# Side-chain swaps in an antibody against a cold-shock protein

The starting design is an antibody Fv that sits with both chains against a cold-shock protein from Alphaproteobacteria.

Target: MAMGTVKWFNPTKGYGFIKPDDGGPDVFVHISAVEKAGHDNLAEGARISYEPKSGRSGKVSAEDLRIE

Starting design: VH: EVQLLESGGGLVQPGGSLRLSCAASGFTVSDFSLSWVRQAPGKGLEWVSSIFRYTGIIYYADSVKGRFTISRDNSKNTLYLQMNSLRAEDTAVYYCARLEALEGDTILDQPVWGQGTTVTVSS VL: QAVLTQPASLSASPGASASLTCTLRSGISVSYKEIYWYQQKPGSPPQYLLRYYSDSDKQQGSGVPSRFSGSKDASANAGILLISGLQSEDEADYYCMIPHDKGKVFGGGTKLTVL

Computed backbone of the complex, before any changes:
């Protein structure tokens, strides 16, 4: 489990980024993970916990979101 | 013009079933998360269920889990609520709604409510 | 303890302002919640008024007069609907709503009387 702050999320395009607390690279978040957490959107600046997951390309995406 | 129109309400005995329909016009039901919200006589608003636009994931209020089923038929542009094992406390006006705003699209992305359909559960 | 608490009633004079509160349960911070506001007049369905997260992340409902505005009182852990320049047609029930626990939660509603 990691913690971060929503950098931005575009609900029309269906993705956004989280700024990790540990200072690492921005973490991609897809609308599917947001909906699995019970939300339609992520507000800029919102505090969020997530599980980082590496994809096929080695890119990290956020899963198992919990929005404060 | 964006509209939601509910139908299928009526009088039913406890233990009975009803299916509510919500016809959407001016937008495609699969482009938005949609909800059922009810209001008992003289009471406030109570969320019943939602279906999410992208994944189709469904959530229910604890008070209706296992008894109610939300669904949508994209070919008919219609949202449904199948209500089984009805109880007196389910008596309410049932609204179909887009409850949350989306940003970054048209003015038509704002919340909208239907007119409501009345369900009365009484012996 | 209710997730959202609204006073049951509030009265104010025409031309005055009304401040309607929506207080979140202890353990849920208003700072991280989008607060939705709806108006319901007798015999009618609810209508969307506005959404407020912050001054830079908010939305006015289409056709909703600018005298309706949202804010937050962090010390009271509450969302606020401010109605200035009250008119008789503002007499209605007002509900707040937040997405919470994979569902949606409404406050109990406030009946605003303009007299």
């Amino acid at each position: 489990m990691a913690m971060g702050t929503v950098k931005w999320f575009n609900p029309t395009k269906g993705y956004g980024f989280i700024k990790p607390d540990d200072g690492g690279p921005d973490v991609f978040v897809h609308i599917s993970a947001v909906e699995k957490a019970g939300h339609d959107n992520l507000a800029e600046g919102a505090r969020i916990s997530y599980e980082p997951k590496s994809g096929r390309s080695g890119k990290v995406s956020a899963e198992d979101l919990r929005i404060e | 013009e964006v509209q939601l129109l509910e139908s299928g309400g009526g009088l039913v005995q406890p233990g009975g079933s009803l299916r509510l329909s919500c016809a959407a016009s001016g937008f495609t039901v699969s482009d938005f998360s949609l909800s059922w919200v009810r209001q008992a006589p003289g009471k406030g608003l109570e969320w019943v269920s939602s279906i999410f636009r992208y994944t189709g994931i469904i959530y229910y209020a604890d008070s209706v889990k296992g008894r109610f089923t939300i669904s949508r038929d994209n070919s008919k542009n219609t949202l449904y609520l199948q209500m089984n094992s009805l109880r007196a406390e389910d008596t309410a006006v049932y609204y179909c709604a887009r409850l949350e705003a989306l940003e970054g699209d048209t003015i038509l992305d704002q919340p909208v409510w239907g007119q409501g359909t009345t369900v009365t559960v009484s012996s | 303890q209710a997730v959202l608490t609204q006073p049951a009633s509030l009265s104010a004079s025409p031309g005055a302002s009304a401040s309607l509160t929506c207080t979140l349960r202890s353990g849920i911070s208003v700072s991280y919640k989008e607060i939705y506001w709806y108006q319901q007049k007798p015999g009618s369905p609810p209508q969307y008024l506005l959404r407020y997260y912050s001054d830079s992340d908010k939305q006015q409902g289409s056709g909703v007069p600018s005298r309706f505005s949202g804010s937050k009182d962090a010390s009271a852990n509450a969302g606020i609907l401010l109605i200035s320049g009250l008119q008789s047609e503002d007499e209605a029930d007002y509900y707040c709503m937040i997405p919470h626990d994979k569902g949606k939660v409404f406050g109990g509603g406030t009946k605003l009387t303009v007299l």

Numbering runs sequentially along each chain. All structures and outcomes here are computed predictions, and none comes from an experiment.

CDR-H2 lies along the target's helical S32, E35 and K36, while heavy F52 reaches into the following loop at G38, H39 and D40. Target D40 takes a hydrogen bond from heavy S33 and a salt bridge from light K104, with the like charge of heavy E100 nearby. Light Y32 and Y53 rest against target R47 and A43, respectively. Each variant is built from and compared with the best design so far, the incumbent.

## Heavy T55H

Q: What happens when histidine replaces heavy T55 in CDR-H2?

A: Predicted affinity is much lower. Threonine fits against target S32 and E35, hydrogen bonding to E35 through both backbone and side chain. The variant has no reliable pose, but a ring plausibly fits poorly where a small hydroxyl sits.

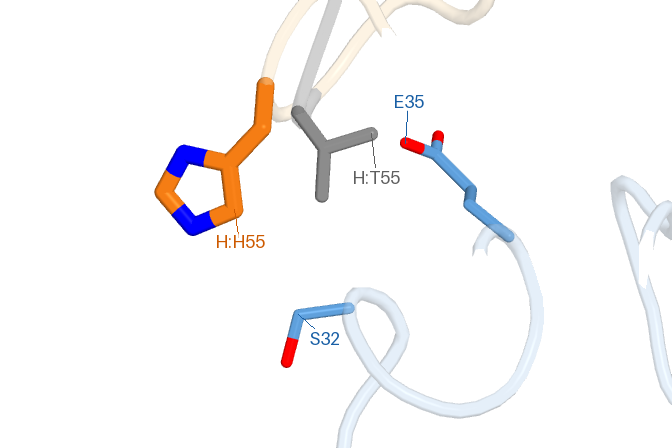
Heavy T55H, with the old side chain gray, the new one orange, and target S32 and E35 blue. In every panel, a dashed line is a polar contact in that particular model; only those that persist from model to model count as bonds in the text.

## Light K102W

Q: How does tryptophan fare in place of light K102 in CDR-L3?

A: The swap is computed to be strongly unfavorable. Lysine lies against target A37 and G38, and with tryptophan the complex cannot be placed with confidence. A rigid indole may be too bulky for a spot that accepts a flexible chain.

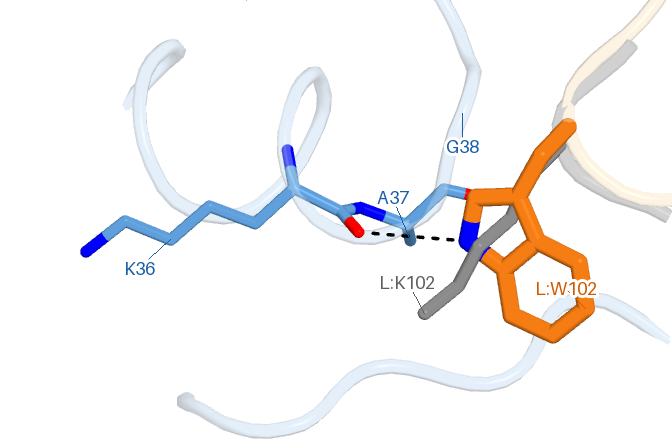
Light K102W beside target K36, A37 and G38.

## Light Y32D/K33H

Q: What if CDR-L1 takes aspartate at light 32 and histidine at light 33?

A: Predicted affinity falls sharply. In the incumbent, light Y32 leans on target R47, while light K33 only grazes target E68. Aspartate might seem a natural partner for arginine, but no dependable pose emerges, and this pair alone cannot tell us which swap is responsible.

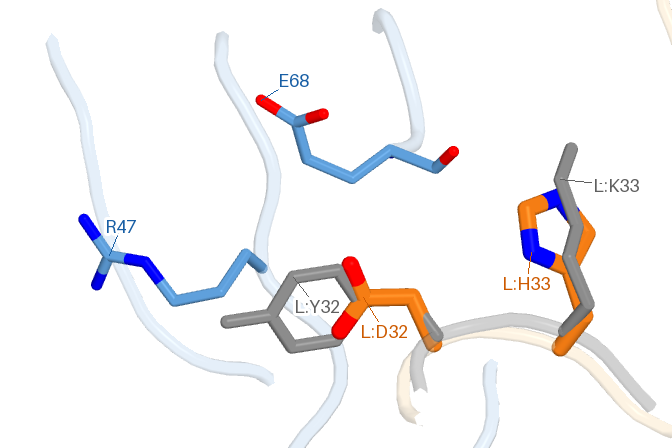
Light Y32D/K33H laid onto the incumbent's pose, with target R47 and E68.

## Light K33H

Q: And what does light K33H do alone?

A: Predicted affinity is much higher, and this variant becomes the incumbent. Lysine's glancing contact with target E68 gives way to histidine resting on target I67, although light K102 loses touch with target G38. A compact ring probably suits the nonpolar isoleucine better. The result also points to light Y32D as the damaging half of the previous pair.

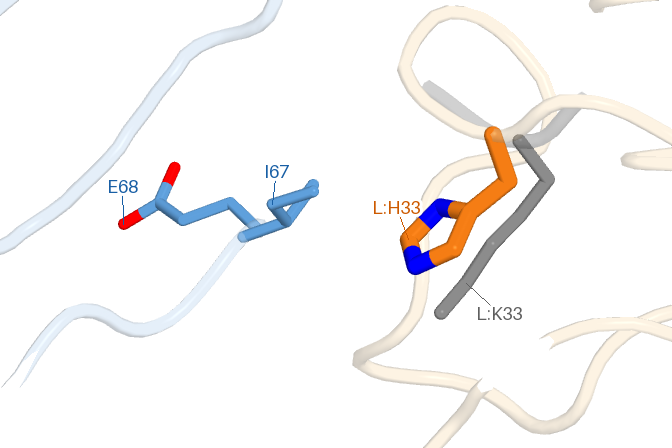
Light K33H beside target I67 and E68.

## Heavy F52S/I57K

Q: What follows from putting serine at heavy 52 and lysine at heavy 57?

A: The pair is computed to be highly unfavorable. Heavy F52 spans target E35, G38, H39 and D40, and heavy I57 lies against target K36. The variant's placement is uncertain. Losing the broad ring could hurt, as could setting lysine beside lysine, but the effects are not separated.

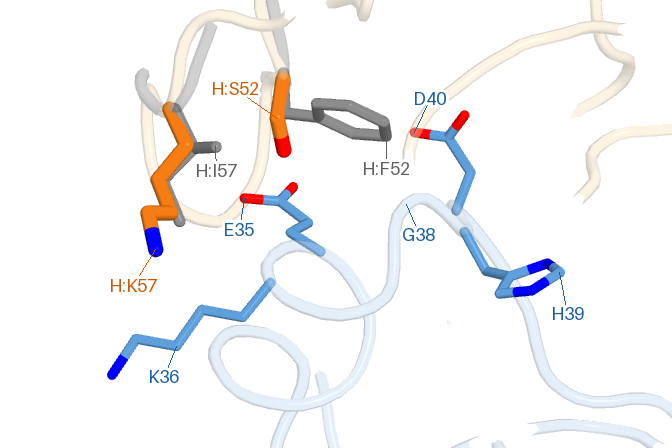
Heavy F52S/I57K laid onto the incumbent's pose, with target E35, K36, G38, H39 and D40.

## Light P99V

Q: How does valine compare with light P99 in CDR-L3?

A: Predicted affinity is far lower. Proline skims target G38 and H39, whereas valine presses on H39. Elsewhere, heavy E100 gains a hydrogen bond to the target's D40 backbone, and light Y53 gains contacts with target A46 and R47. Lost are the heavy R53 salt bridge to target D40, the light Y32 contact with target A46 and the light E34 hydrogen bond to target N41. Such scattered changes suggest that proline helps set how the antibody sits.

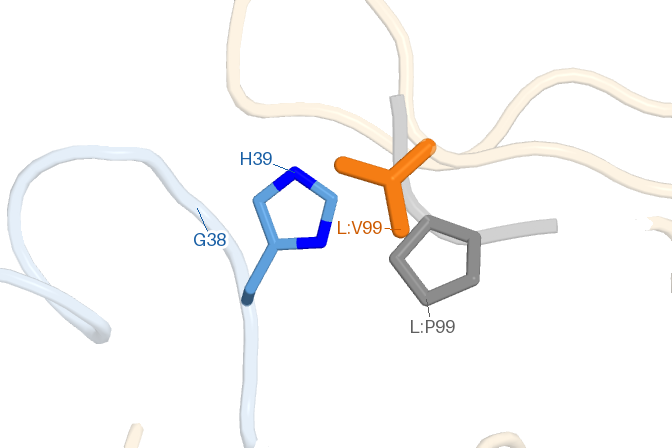
Light P99V beside target G38 and H39.

## Light K104Q

Q: What if light K104 in CDR-L3 becomes a neutral glutamine?

A: This is computed to be very unfavorable. Lysine forms a salt bridge with target D40, and the variant yields no trustworthy pose. Glutamine can still donate hydrogen bonds, so the missing positive charge is the likely cause.

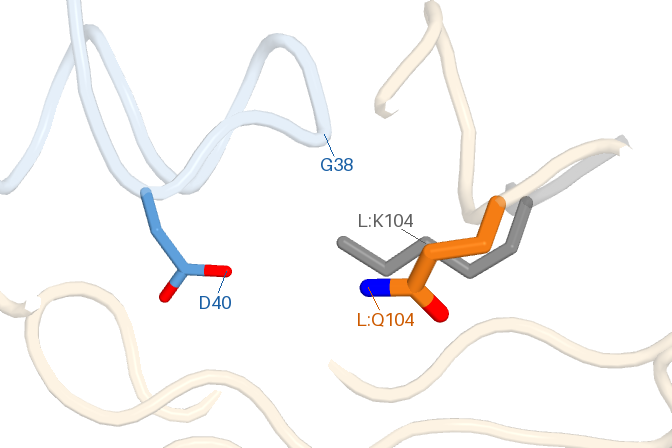
Light K104Q laid onto the incumbent's pose, with target G38 and D40.

## Heavy T55K

Q: How does lysine do at heavy 55, near an acidic target residue?

A: Predicted affinity drops steeply. Threonine touches target S32 and hydrogen bonds to target E35, while the lysine variant cannot be positioned reliably. An opposite charge apparently cannot replace the close fit of a short side chain.

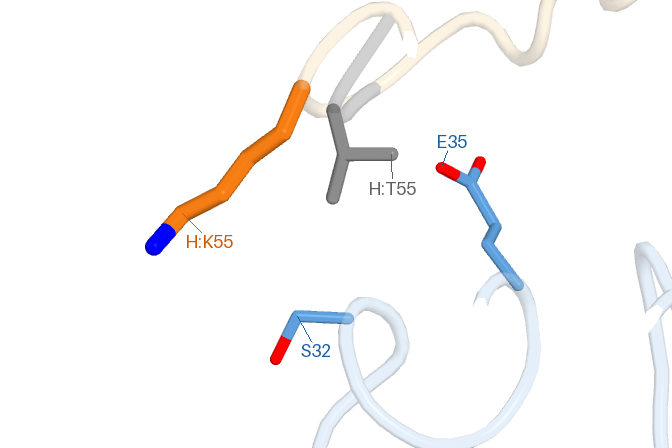
Heavy T55K beside target S32 and E35.

## Light S29N

Q: What does asparagine do in place of light S29 in CDR-L1?

A: The swap is computed to be favorable and joins light K33H in the incumbent. Both residues make the same backbone-to-backbone hydrogen bond with target E68. Light E34 gains a contact with target A43, so the benefit may be indirect; the local contacts do not explain it.

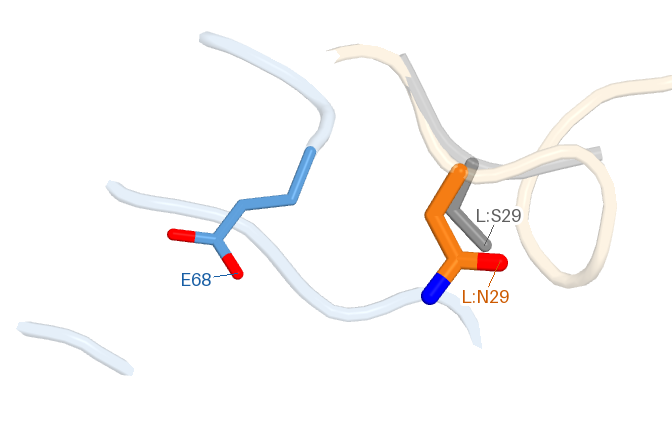
Light S29N beside target E68.

## Heavy F52R/light G27K

Q: Suppose both chains gain a positive charge, arginine at heavy 52 and lysine at light 27?

A: Predicted affinity is much lower. Heavy F52 covers target E35 and G38 through D40, while light G27 in CDR-L1 just brushes target E68. No convincing pose results, despite the nearby acids. Both variants that remove F52 fare badly, which suggests the ring matters, though neither isolates it.

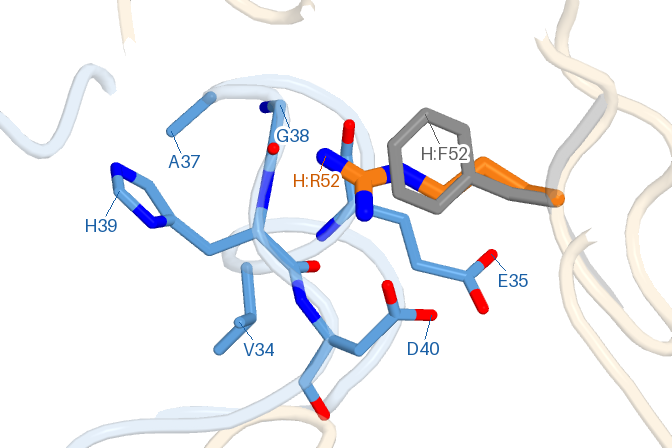
Heavy F52R laid onto the incumbent's pose, with target V34, E35 and A37 through D40.

## Heavy T55N

Q: What about asparagine, a modestly sized polar residue, at heavy 55?

A: It is computed to be strongly unfavorable. Threonine's contact with target S32 and hydrogen bonds to target E35 give way to an uncertain pose. Histidine, lysine and asparagine all reach farther than threonine and lack its hydroxyl, so the site seems to demand a particular size and bonding geometry.

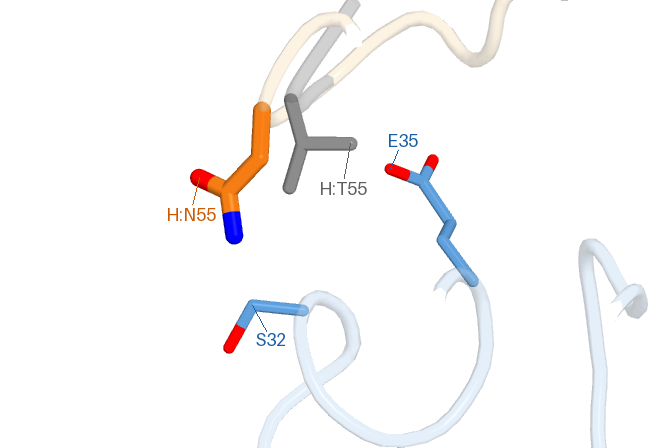
Heavy T55N beside target S32 and E35.

## Light P99V with light N29 present

Q: How does light P99V behave now that the incumbent carries S29N?

A: Predicted affinity is again far lower. Valine trades proline's faint contacts with target G38 and H39 for a firmer one with H39. Light Y53 gains packing against target A46 but loses its packing and hydrogen bond at target E44, and the light K104 salt bridge to target D40 disappears. Once more, the cost appears to lie beyond the swapped residue.

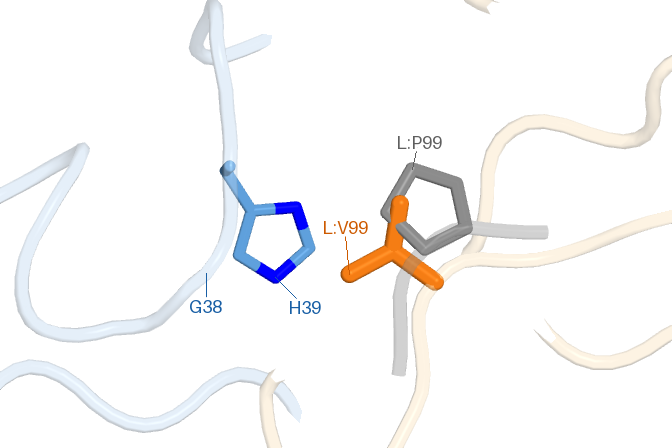
Light P99V with target G38 and H39.

## Light E34T/G103S

Q: What comes of threonine at light 34 in CDR-L1 together with serine at light 103 in CDR-L3?

A: Predicted affinity is higher, and both swaps enter the incumbent. Light E34 touches target A43, but threonine makes no lasting target contact, nor does either residue at light 103. The contacts do not account for the gain. An effect on loop shape or charge is possible, and neither swap can take sole credit.

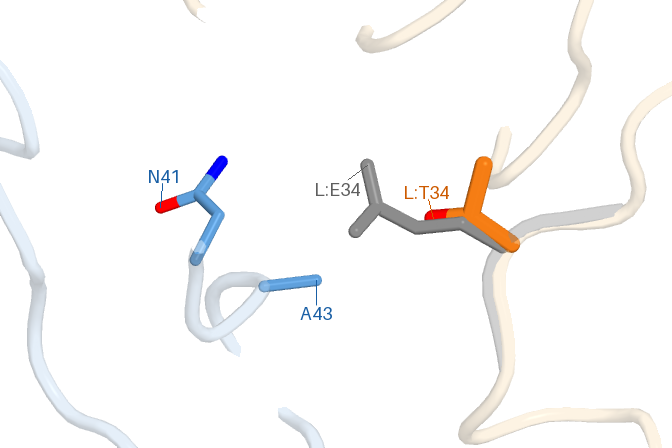
Light E34T with target N41 and A43.

## Heavy S33N

Q: What changes when heavy S33 in CDR-H1 becomes asparagine?

A: Predicted affinity is about the same, so the incumbent stays. Serine's hydrogen bond to target D40 is replaced by marginal contacts with E35 and D40. Target D40 also loses its heavy F52 contact and light K104 salt bridge, while gaining contact with heavy E100. Why these losses cost so little is unclear.

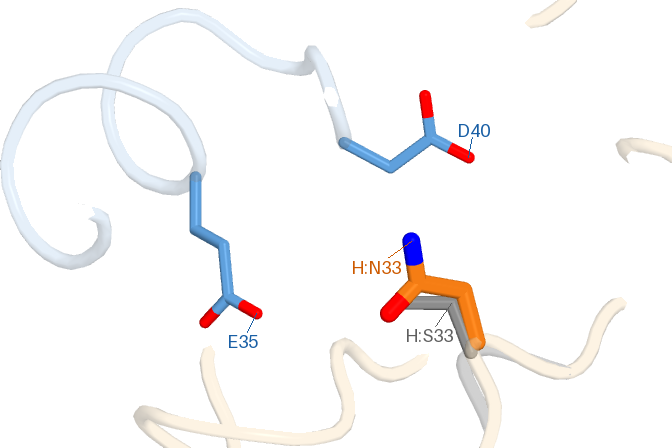
Heavy S33N beside target E35 and D40.

## Light P99H

Q: How does histidine fare at light 99?

A: The swap is computed to be unfavorable. Like proline, histidine only skims target G38 and H39, though it also brushes D40, and heavy E100 gains contact with that aspartate. No lost contact explains the decline. As with valine, the loop may miss proline's constraint on its backbone.

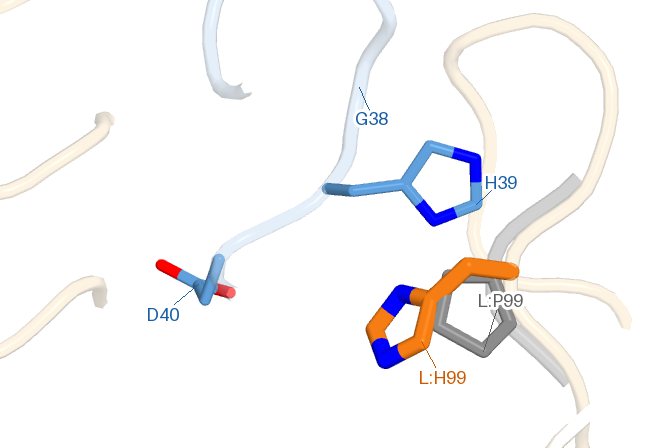
Light P99H beside target G38, H39 and D40.

## Heavy E100I

Q: What if isoleucine replaces the acidic heavy E100 in CDR-H3?

A: The change is computed to be roughly neutral and is not kept. Glutamate holds a negative charge near target D40, whereas isoleucine rests against that residue, and light K102 regains contact with target G38. Perhaps the repulsion is mild, or covering a carboxylate with a nonpolar group offsets the relief.

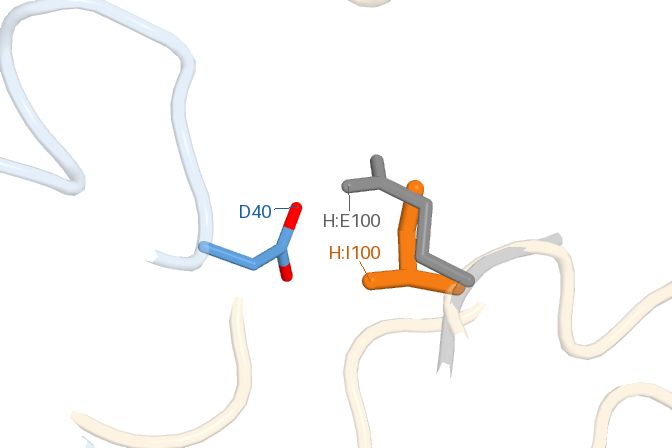
Heavy E100I beside target D40.

## Light Y53V

Q: What is the effect of valine in place of light Y53 in CDR-L2?

A: Predicted affinity is lower. Tyrosine lies across target A43 and E44 and hydrogen bonds to the backbones of E44 and A46. Valine keeps only the A43 contact, presumably for want of reach and a hydroxyl. A salt bridge gained between heavy R53 and target D40 does not appear to compensate.

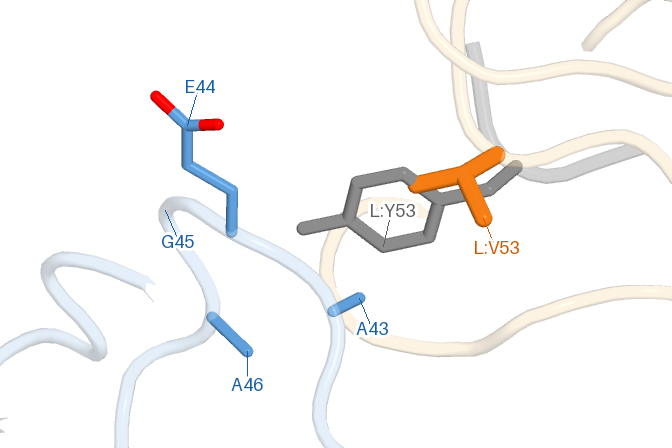
Light Y53V beside target A43, E44, G45 and A46.

## What this target wants from a binder

The best design overall carries light S29N/K33H/E34T/G103S with an unchanged heavy chain. Its interface is modelled with confidence, and its predicted affinity is much higher than that of the start.

Final design: VH: EVQLLESGGGLVQPGGSLRLSCAASGFTVSDFSLSWVRQAPGKGLEWVSSIFRYTGIIYYADSVKGRFTISRDNSKNTLYLQMNSLRAEDTAVYYCARLEALEGDTILDQPVWGQGTTVTVSS VL: QAVLTQPASLSASPGASASLTCTLRSGINVSYHTIYWYQQKPGSPPQYLLRYYSDSDKQQGSGVPSRFSGSKDASANAGILLISGLQSEDEADYYCMIPHDKSKVFGGGTKLTVL

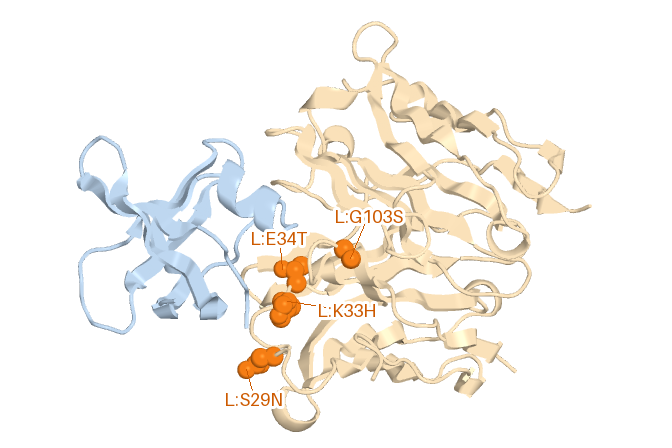
The final complex, with the target pale blue, the binder pale orange and side chains that differ from the start as orange spheres.

On the heavy chain, the predictions favor a small, hydrogen-bonding threonine at 55 against target S32 and E35. They also support aromatic F52 over the target's G38 to D40 loop and nonpolar I57 against target K36, although that evidence comes from paired swaps. Around target D40, positive light K104 is preferred to glutamine, while heavy 33 tolerates asparagine and heavy 100 tolerates isoleucine.

On the light chain, the largest predicted gain comes from histidine at 33 against target I67. Tyrosine is favored at light 32, lying on target A46, R47 and E68, and at light 53, reaching the target backbone at E44 and A46. Light P99, N29 and the T34/S103 pair are favored too, possibly for their effects on the binder's own loops.

The predictions argue against lengthening heavy 55, shrinking the interface aromatics or replacing light P99. They also caution against adding a charge merely because its opposite is nearby: on this surface, shape and well-placed hydrogen bonds appear to count for more.